The target was a glutaredoxin family protein from Aquabacterium sp.

Target sequence: MTQPASPPPRSSLWGLAVVLLLVFGGMQAWTWWRHERQGEAVKALAQPDQITMYTTTTCPYCAKAKVWLNGHGVPWRECNIDLDATCRATFEAQGAPGVPLLQVKGHWQLGFDPLWLTRALQTEPRQPSPSTDRSPRP

Starting antibody Fv, with each chain numbered sequentially: VH: QVQLQQWGAGLLKPSETLSLTCAVYGGSIRGVEHSWIRQPPGKGLEWIGEIFYSGITLYNPSLKSRVTMSVDTSKNQFSLKVSSVTAADTAVYFCARDGAGPDNKMVWGKGTTVTVSS VL: QSVLTQPPSASGTPGQRVSISCSGSSSNIEAQLVWWYQQLPGTAPKLLIFENNKRPSGVPDRFSGSKSGTSASLAISGLRSEDEADYYCAAFDDDIDALVFGTGTKVTVL

The predicted pose of the binder on its target:
Amino acid sequence: MTQPASPPPRSSLWGLAVVLLLVFGGMQAWTWWRHERQGEAVKALAQPDQITMYTTTTCPYCAKAKVWLNGHGVPWRECNIDLDATCRATFEAQGAPGVPLLQVKGHWQLGFDPLWLTRALQTEPRQPSPSTDRSPRP
Amino acid sequence: QVQLQQWGAGLLKPSETLSLTCAVYGGSIRGVEHSWIRQPPGKGLEWIGEIFYSGITLYNPSLKSRVTMSVDTSKNQFSLKVSSVTAADTAVYFCARDGAGPDNKMVWGKGTTVTVSS
Amino acid sequence: QSVLTQPPSASGTPGQRVSISCSGSSSNIEAQLVWWYQQLPGTAPKLLIFENNKRPSGVPDRFSGSKSGTSASLAISGLRSEDEADYYCAAFDDDIDALVFGTGTKVTVL
Repeated sequence: MTQPASPPPRSSLWGLAVVLLLVFGGMQAWTWWRHERQGEAVKALAQPDQITMYTTTTCPYCAKAKVWLNGHGVPWRECNIDLDATCRATFEAQGAPGVPLLQVKGHWQLGFDPLWLTRALQTEPRQPSPSTDRSPRP
Repeated sequence: QVQLQQWGAGLLKPSETLSLTCAVYGGSIRGVEHSWIRQPPGKGLEWIGEIFYSGITLYNPSLKSRVTMSVDTSKNQFSLKVSSVTAADTAVYFCARDGAGPDNKMVWGKGTTVTVSS
Repeated sequence: QSVLTQPPSASGTPGQRVSISCSGSSSNIEAQLVWWYQQLPGTAPKLLIFENNKRPSGVPDRFSGSKSGTSASLAISGLRSEDEADYYCAAFDDDIDALVFGTGTKVTVL
């Protein structure tokens, strides 16, 4: 729903328009700043070898995620299921619905989400179960 | 080896709805994303969008208002609908699957020629 | 506008090197990774290059990719008659949140 531009010559309408522009601009600035802080938060939390991302060679969102992680200086490891048979076996054992698939400290997430990364990096490592590990948890 | 077979009506009149279906053989629709891409005659490729088996979709914003994709996991199929077609929608439409299959390469359907009469 | 620009054609004789440019913007080629596809006549496109310069299994090393700034390039060294095809670049575009393709280059082997 587009709001029409109205040219009424009322001073109270100009005051309202200024307030609405300031609120809109403030919300946009807050949203932008919050997204920038997500990259800094993940970088501050991530240790080497904690983040593994399962990818394919043609996945556009995998490519976008790689650029994001590298651009924020976040240490991570790629497991390309097209190029590495061990990565493919692990991916298939998870029964995952697609890529990118992220693993942090034994926790798994379909899709790239910096908020999920910050939470997972702050959790306890998931202990491997005995002979039936890999069952999804509700 | 994963293969894609696609079908749908190839001749449409303006304002009709284009409906195409793509079936996956030799592999599950689960585990990777699937896409639709079109190529107008003598022109380049245009990405229409992609869908996960869960039904989550991402559409090219220039087409988003007219495009609907769906997945039927019980039939191992995914589909494309483009409403309100015009002559500009005349193209070869390809379905495609991310490269989780044998040889680790993206798999494309053979294409469906769609012509919208003027 | 969500199209990467390529020359419409390029040609060479067998054994020569042919380069194909792909011009984009700061929101696509500069910011994101580049793919290259080969499309033989009457067939679906086939992946040649991913992540700017990497080759999938089965693609000969005479195909190479590079990227600088807002432009990418595909080079075919040792041109062969079977390389006669259309070639497309692709990249994700951050502004439109979609994959965009190049306009395509027809390579002719003389």

All structures and outcomes described here were predicted by computation, and none was checked by experiment.

Upon light E51→N in CDR-L2, the complex with the target was predicted to form less readily, so the starting design remained the incumbent. Light E51 had rested against target K66 and formed a salt bridge with it, despite lying near the like-charged target E78. The variant could not be placed reliably on the target, leaving its contacts unknown. A neutral amide would remove both the attraction and the repulsion, which suggested that the salt bridge mattered more.

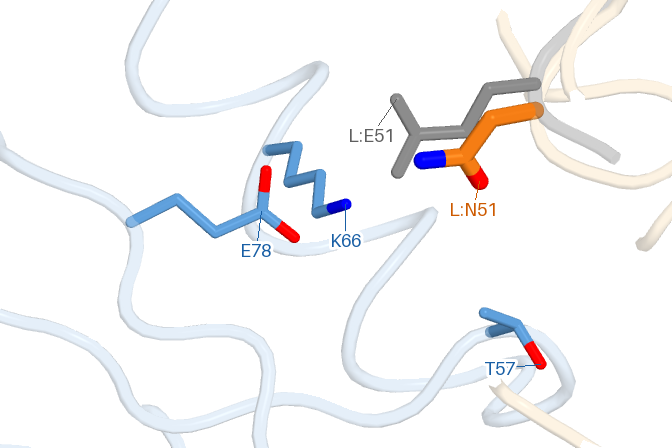
Light E51→N is overlaid on the earlier pose near target T57, K66 and E78, with the old side chain gray, the new one orange and target residues blue. Only one of the repeated predictions is pictured each time, with dashes for its possible hydrogen bonds; a bond that most other predictions lack is treated as absent in the text.

The light F50→L variant was expected to bind the target more weakly than the incumbent and was set aside. This framework phenylalanine had lain against target T57 and L83, whereas the leucine variant yielded no dependable pose. Leucine is also hydrophobic, so the reach or flat face of the ring probably counted here.

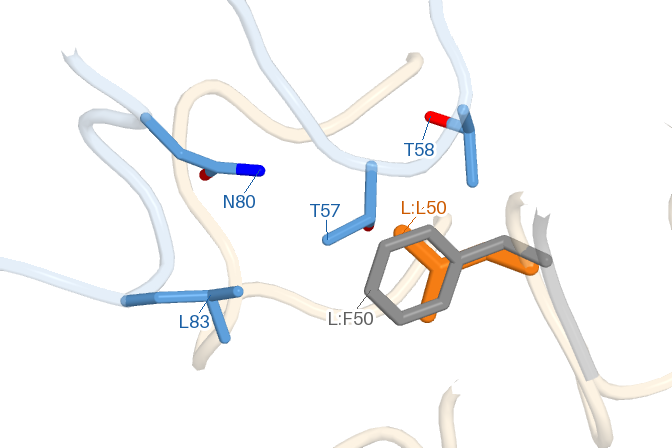
Light F50→L is overlaid on the earlier pose beside target T57, T58, N80 and L83.

Heavy L58→H in CDR-H2 was modelled as an affinity-enhancing substitution and was carried forward. Both side chains contacted target Y61, but an imidazole may have suited the tyrosine better by offering a flat ring with a polar edge. Nearby, heavy I56 gained contact with target L110 while heavy Y53 lost touch with target P97, so the benefit may not have been entirely local.

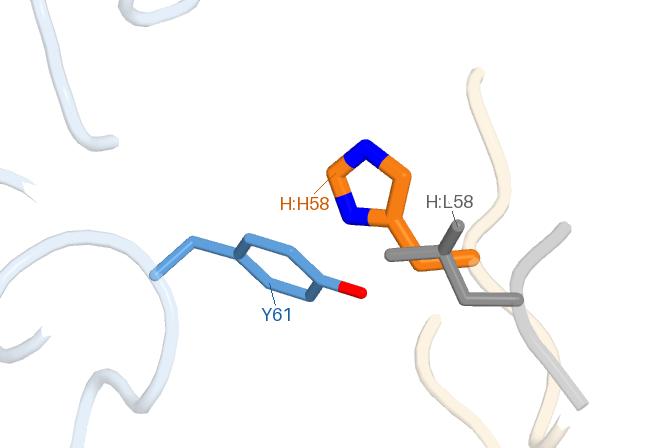
Heavy L58→H is shown with target Y61.

With heavy F52→M, also in CDR-H2, the complex was predicted to form more readily, and this variant became the incumbent. Phenylalanine had covered target G98 and V99, while methionine lay against target P97 and L110. Heavy E33 left target C59 to settle on G98 and V99, hydrogen bonding to the V99 backbone, and heavy I56 gave up target L110. The slimmer, flexible side chain may have kept hydrophobic contact while making room for the glutamate.

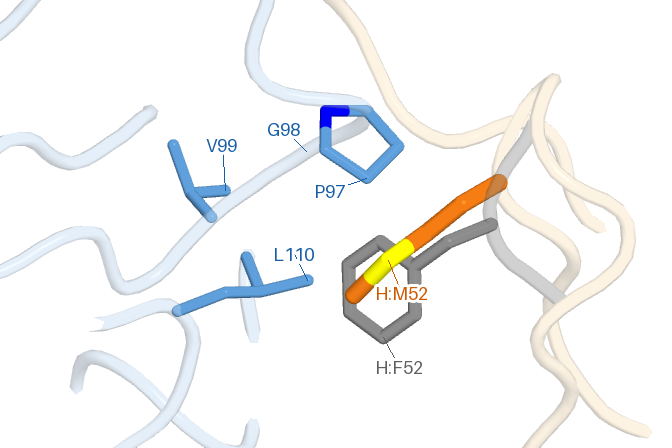
Heavy F52→M is shown among target P97, G98, V99 and L110.

The heavy E33→Y variant in CDR-H1 was expected to bind about as tightly as the incumbent and was not adopted. Tyrosine only grazed target V99, giving up the glutamate's backbone hydrogen bond there and its contact with target G98. Heavy M52 also came away from target P97 and L110, and heavy Y53 from P97. These losses did not explain the unchanged outcome.

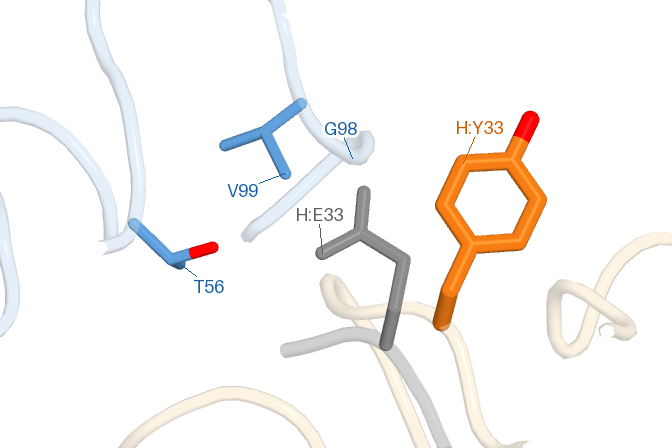
Heavy E33→Y is shown near target T56, G98 and V99.

Heavy Y53→W in CDR-H2 was computed to be roughly affinity-neutral, so tyrosine stayed. In the incumbent it had touched target P97 and hydrogen bonded to the backbone of target G95. Tryptophan lost that bond but covered target A96 as well as P97, while heavy E33 lost contact with target G98. The broader ring plausibly made up for the missing polar interaction without improving on it.

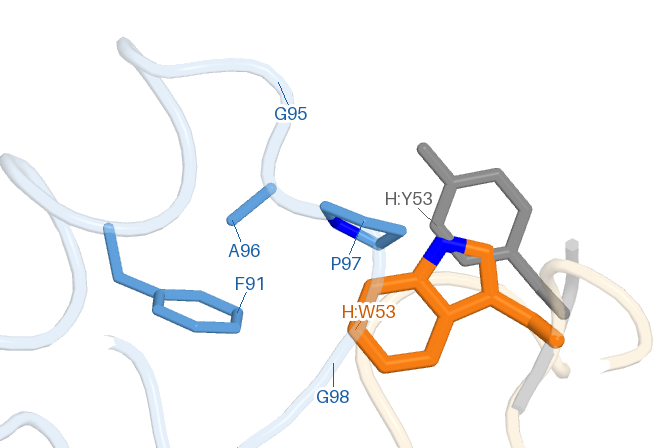
Heavy Y53→W is shown with target F91 and the stretch from G95 to G98.

Upon light Q32→Y in CDR-L1, the modelled complex formed less readily, and glutamine was retained. Tyrosine kept the contact with target K64 and extended to target V67, but light L33 lost its hold on V67 and light E51 no longer packed against target K66. Light F50 gained contact with target L83, and light D97 a salt bridge to target K64. These gains apparently fell short, perhaps because the ring disturbed its neighbours' fit along the target helix.

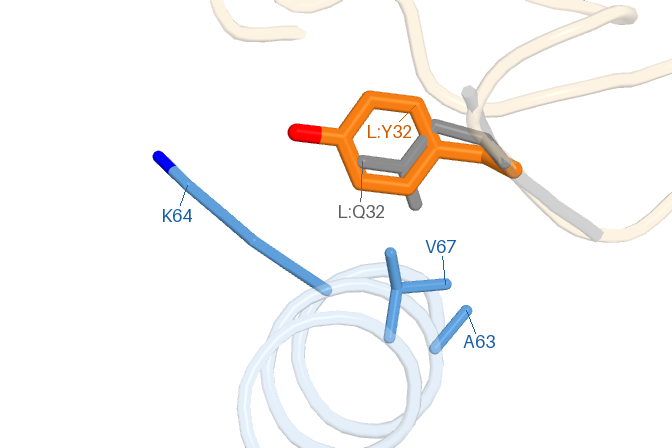
Light Q32→Y is shown beside target A63, K64 and V67.

The heavy D98→H variant in CDR-H3 was expected to bind more tightly than the incumbent, which it replaced. Aspartate had touched target T56 and hydrogen bonded to both T56 and T58. Histidine concentrated on target T58, lying against it and bonding to its side chain and backbone. Elsewhere, heavy G31 formed a backbone hydrogen bond with target A96, light D97 paired with target K64, and heavy E33 moved from target G98 and V99 back to C59. The gain could have come from the fit around T58 or from this wider rearrangement.

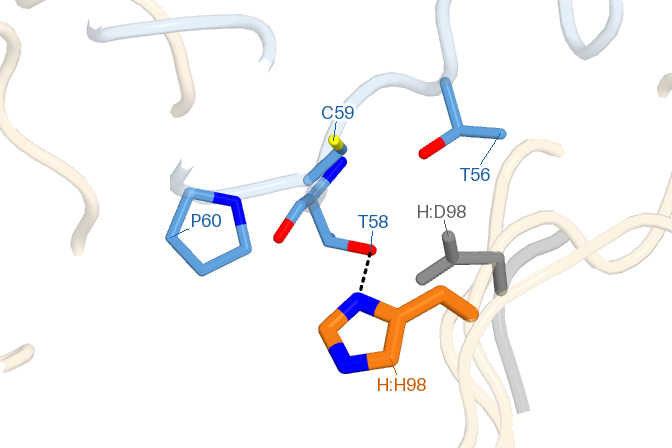
Heavy D98→H is shown with target T56, T58, C59 and P60.

Light Q32→D was predicted to be an affinity-reducing substitution and was dropped. In this incumbent, glutamine only brushed target A63, K64 and V67. Aspartate barely reached K64 and made no salt bridge despite its complementary charge, while heavy E33 regained contact with target V99. Such small changes did not clearly account for the result. Taken with the tyrosine variant, it suggested that a neutral, flexible side chain of moderate size suited this position.

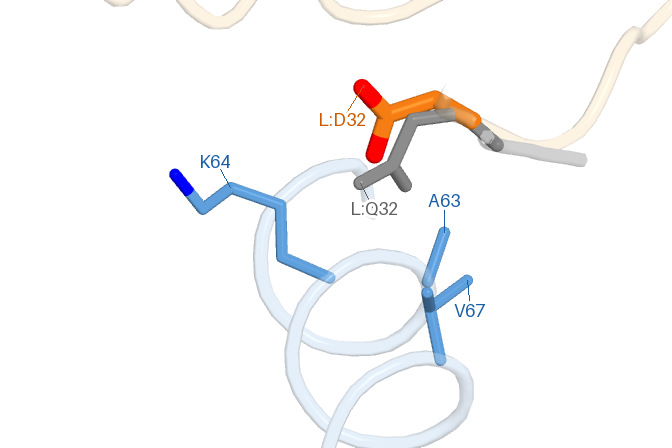
Light Q32→D is shown near target A63, K64 and V67.

Upon heavy K105→P in CDR-H3, the complex was computed to form more readily, and the proline was carried forward. Lysine had made no lasting contact with the target, whereas proline sat against target T57. The backbone of heavy G99 gained a hydrogen bond to target R88, although heavy H98 lost its bond to the backbone of target T58. Because proline restricts the backbone, it may have steadied a useful loop shape as well as adding a small nonpolar contact.

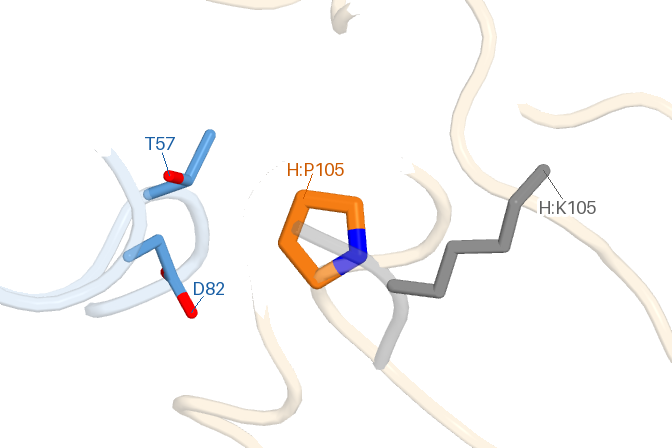
Heavy K105→P is shown with target T57 and D82.

The light L99→N variant in CDR-L3 was expected to bind far more weakly than the incumbent and was rejected. Leucine had rested on target P60, but asparagine found no steady partner, and light L33 also lost contact with target V67. A proline ring presents a nonpolar surface with no hydrogen-bond donor, so a polar amide was probably a poor replacement. The size of the penalty suggested that covering P60 was central to the interface.

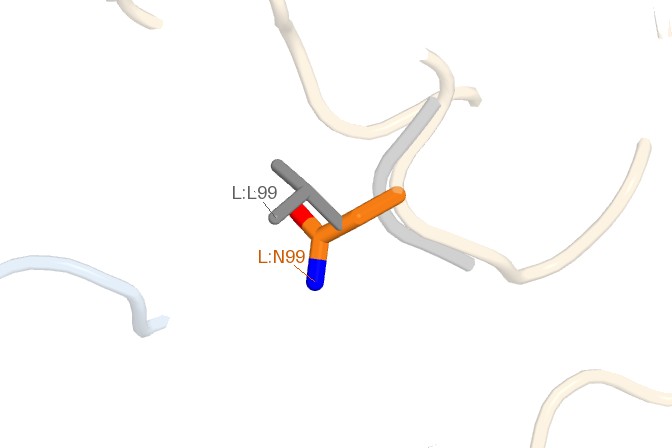
Light L99→N is shown with the earlier binder overlaid on the new pose and no target residue close enough to be drawn.

Light D94→Y, also in CDR-L3, was modelled as an approximately affinity-neutral substitution and was not kept. Although the aspartate had formed a salt bridge with target K64 in the starting design, it scarcely touched that lysine in the incumbent, so there was probably little to lose. Tyrosine made no persistent contact. The backbone of light D97 gained a hydrogen bond to target Y61, while light L33 came away from target V67.

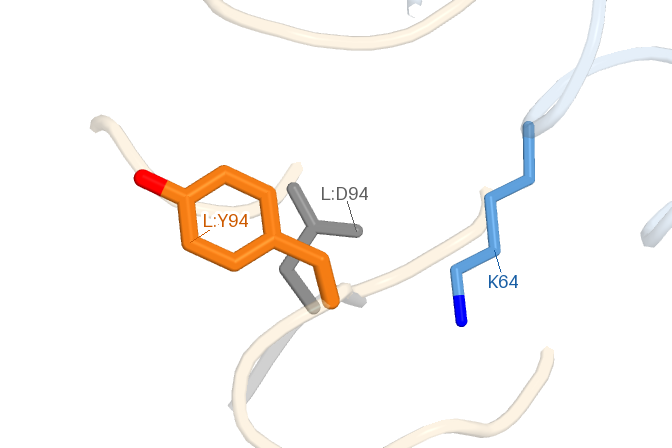
Light D94→Y is shown near target K64.

With heavy G31→N in CDR-H1, the complex was predicted to form about as readily, leaving the incumbent in place. Like glycine, asparagine hydrogen bonded to the backbone of target A96. It also reached target F91, while heavy M52 lost contact with target V99. The position appeared to have room for a small polar side chain, though with no net benefit.

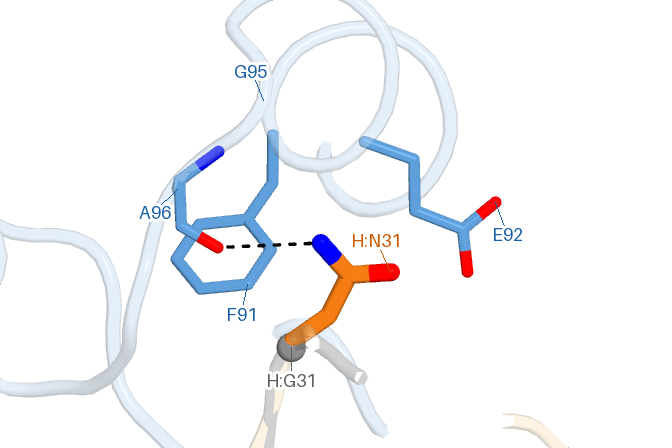
Heavy G31→N is shown among target F91, E92, G95 and A96.

The heavy H98→D variant, which restored the starting residue, was expected to bind about as tightly as the incumbent, and histidine stayed. Aspartate still hydrogen bonded to target T58 but did not pack against it. Heavy E33 shifted from target T56 and C59 to G98 and the V99 backbone, and heavy M52 moved from target V99 to P97. The earlier advantage of histidine therefore seemed to depend on its surroundings. It had lost its bond to the T58 backbone when heavy P105 arrived, which may have narrowed the difference between the residues.

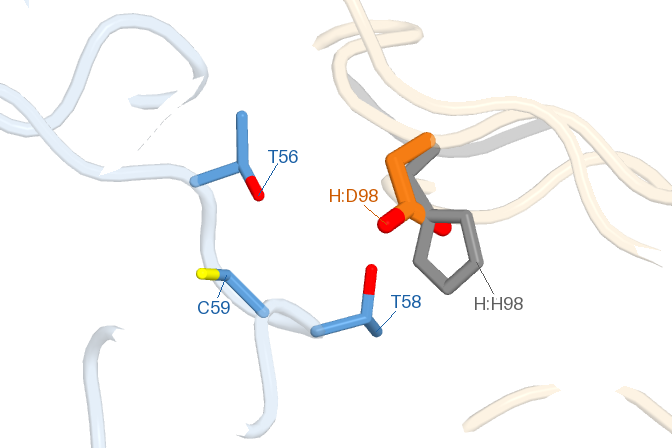
Heavy H98→D is shown with target T56, T58 and C59.

Heavy M106→N in CDR-H3 was computed to reduce affinity sharply and was discarded. Both residues contacted target T58, but in the variant heavy P105 lost target T57 and heavy M52 lost target V99. The salt bridge to target K64 passed from light D97 to light D94. Merely touching T58 was apparently insufficient, and the longer, nonpolar methionine may have filled the space beside it while supporting the neighbouring proline.

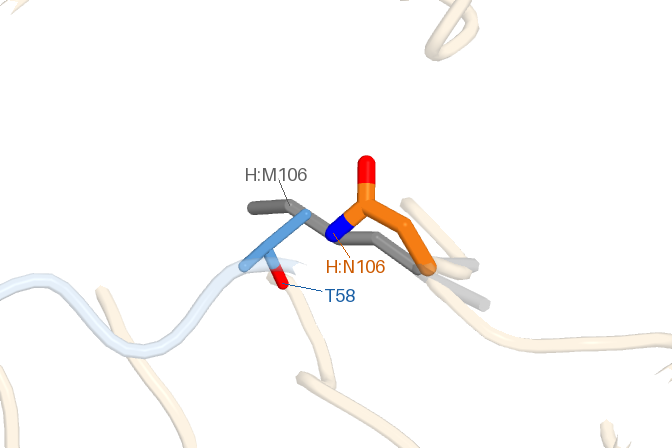
Heavy M106→N is shown beside target T58.

The best design overall combined heavy F52→M, L58→H, D98→H and K105→P with the unchanged light chain. It was predicted to bind far better than the starting design, and its interface was modelled with confidence.

Final sequence: VH: QVQLQQWGAGLLKPSETLSLTCAVYGGSIRGVEHSWIRQPPGKGLEWIGEIMYSGITHYNPSLKSRVTMSVDTSKNQFSLKVSSVTAADTAVYFCARHGAGPDNPMVWGKGTTVTVSS VL: QSVLTQPPSASGTPGQRVSISCSGSSSNIEAQLVWWYQQLPGTAPKLLIFENNKRPSGVPDRFSGSKSGTSASLAISGLRSEDEADYYCAAFDDDIDALVFGTGTKVTVL

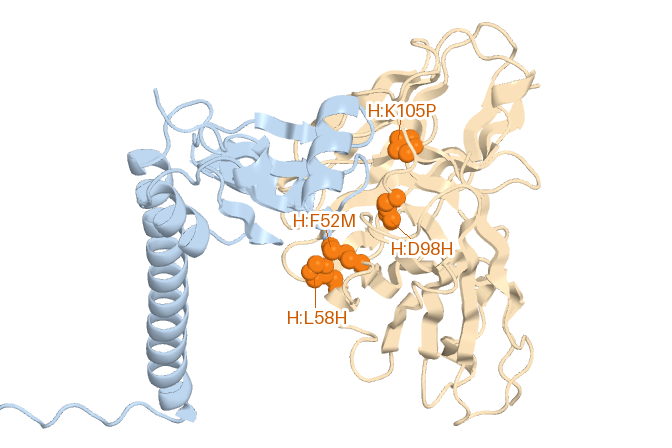
The whole final complex is shown with the target pale blue, the binder pale orange and the side chains that differ from the start as orange spheres.

Taken together, the predictions favored close, largely nonpolar coverage of the target from T57 to Y61. Heavy M106 on target T58 and light L99 on target P60 suffered most from replacement, in each case by asparagine. Target T57 was better served by phenylalanine at light 50 and proline at heavy 105, and target Y61 by histidine at heavy 58. Heavy 98 accepted either histidine or aspartate as a hydrogen-bond partner for target T58 once heavy P105 was present. Light W35 and F92 also covered this stretch, and the CDR-H3 backbone bonded to target D82 and R88, but no substitution tested those contacts directly.

Along the target helix, the predictions favored an acidic light 51 facing target K66 and glutamine at light 32 beside target K64. Near the target loop from G95 to V99, they preferred flexible methionine to phenylalanine at heavy 52. Heavy 31, 33 and 53 tolerated the substitutions tried without benefiting, as did light 94. The changes to avoid, on this computed evidence, were short polar residues at heavy 106 or light 99, loss of the ring at light 50 or the charge at light 51, and a bulky or acidic residue at light 32.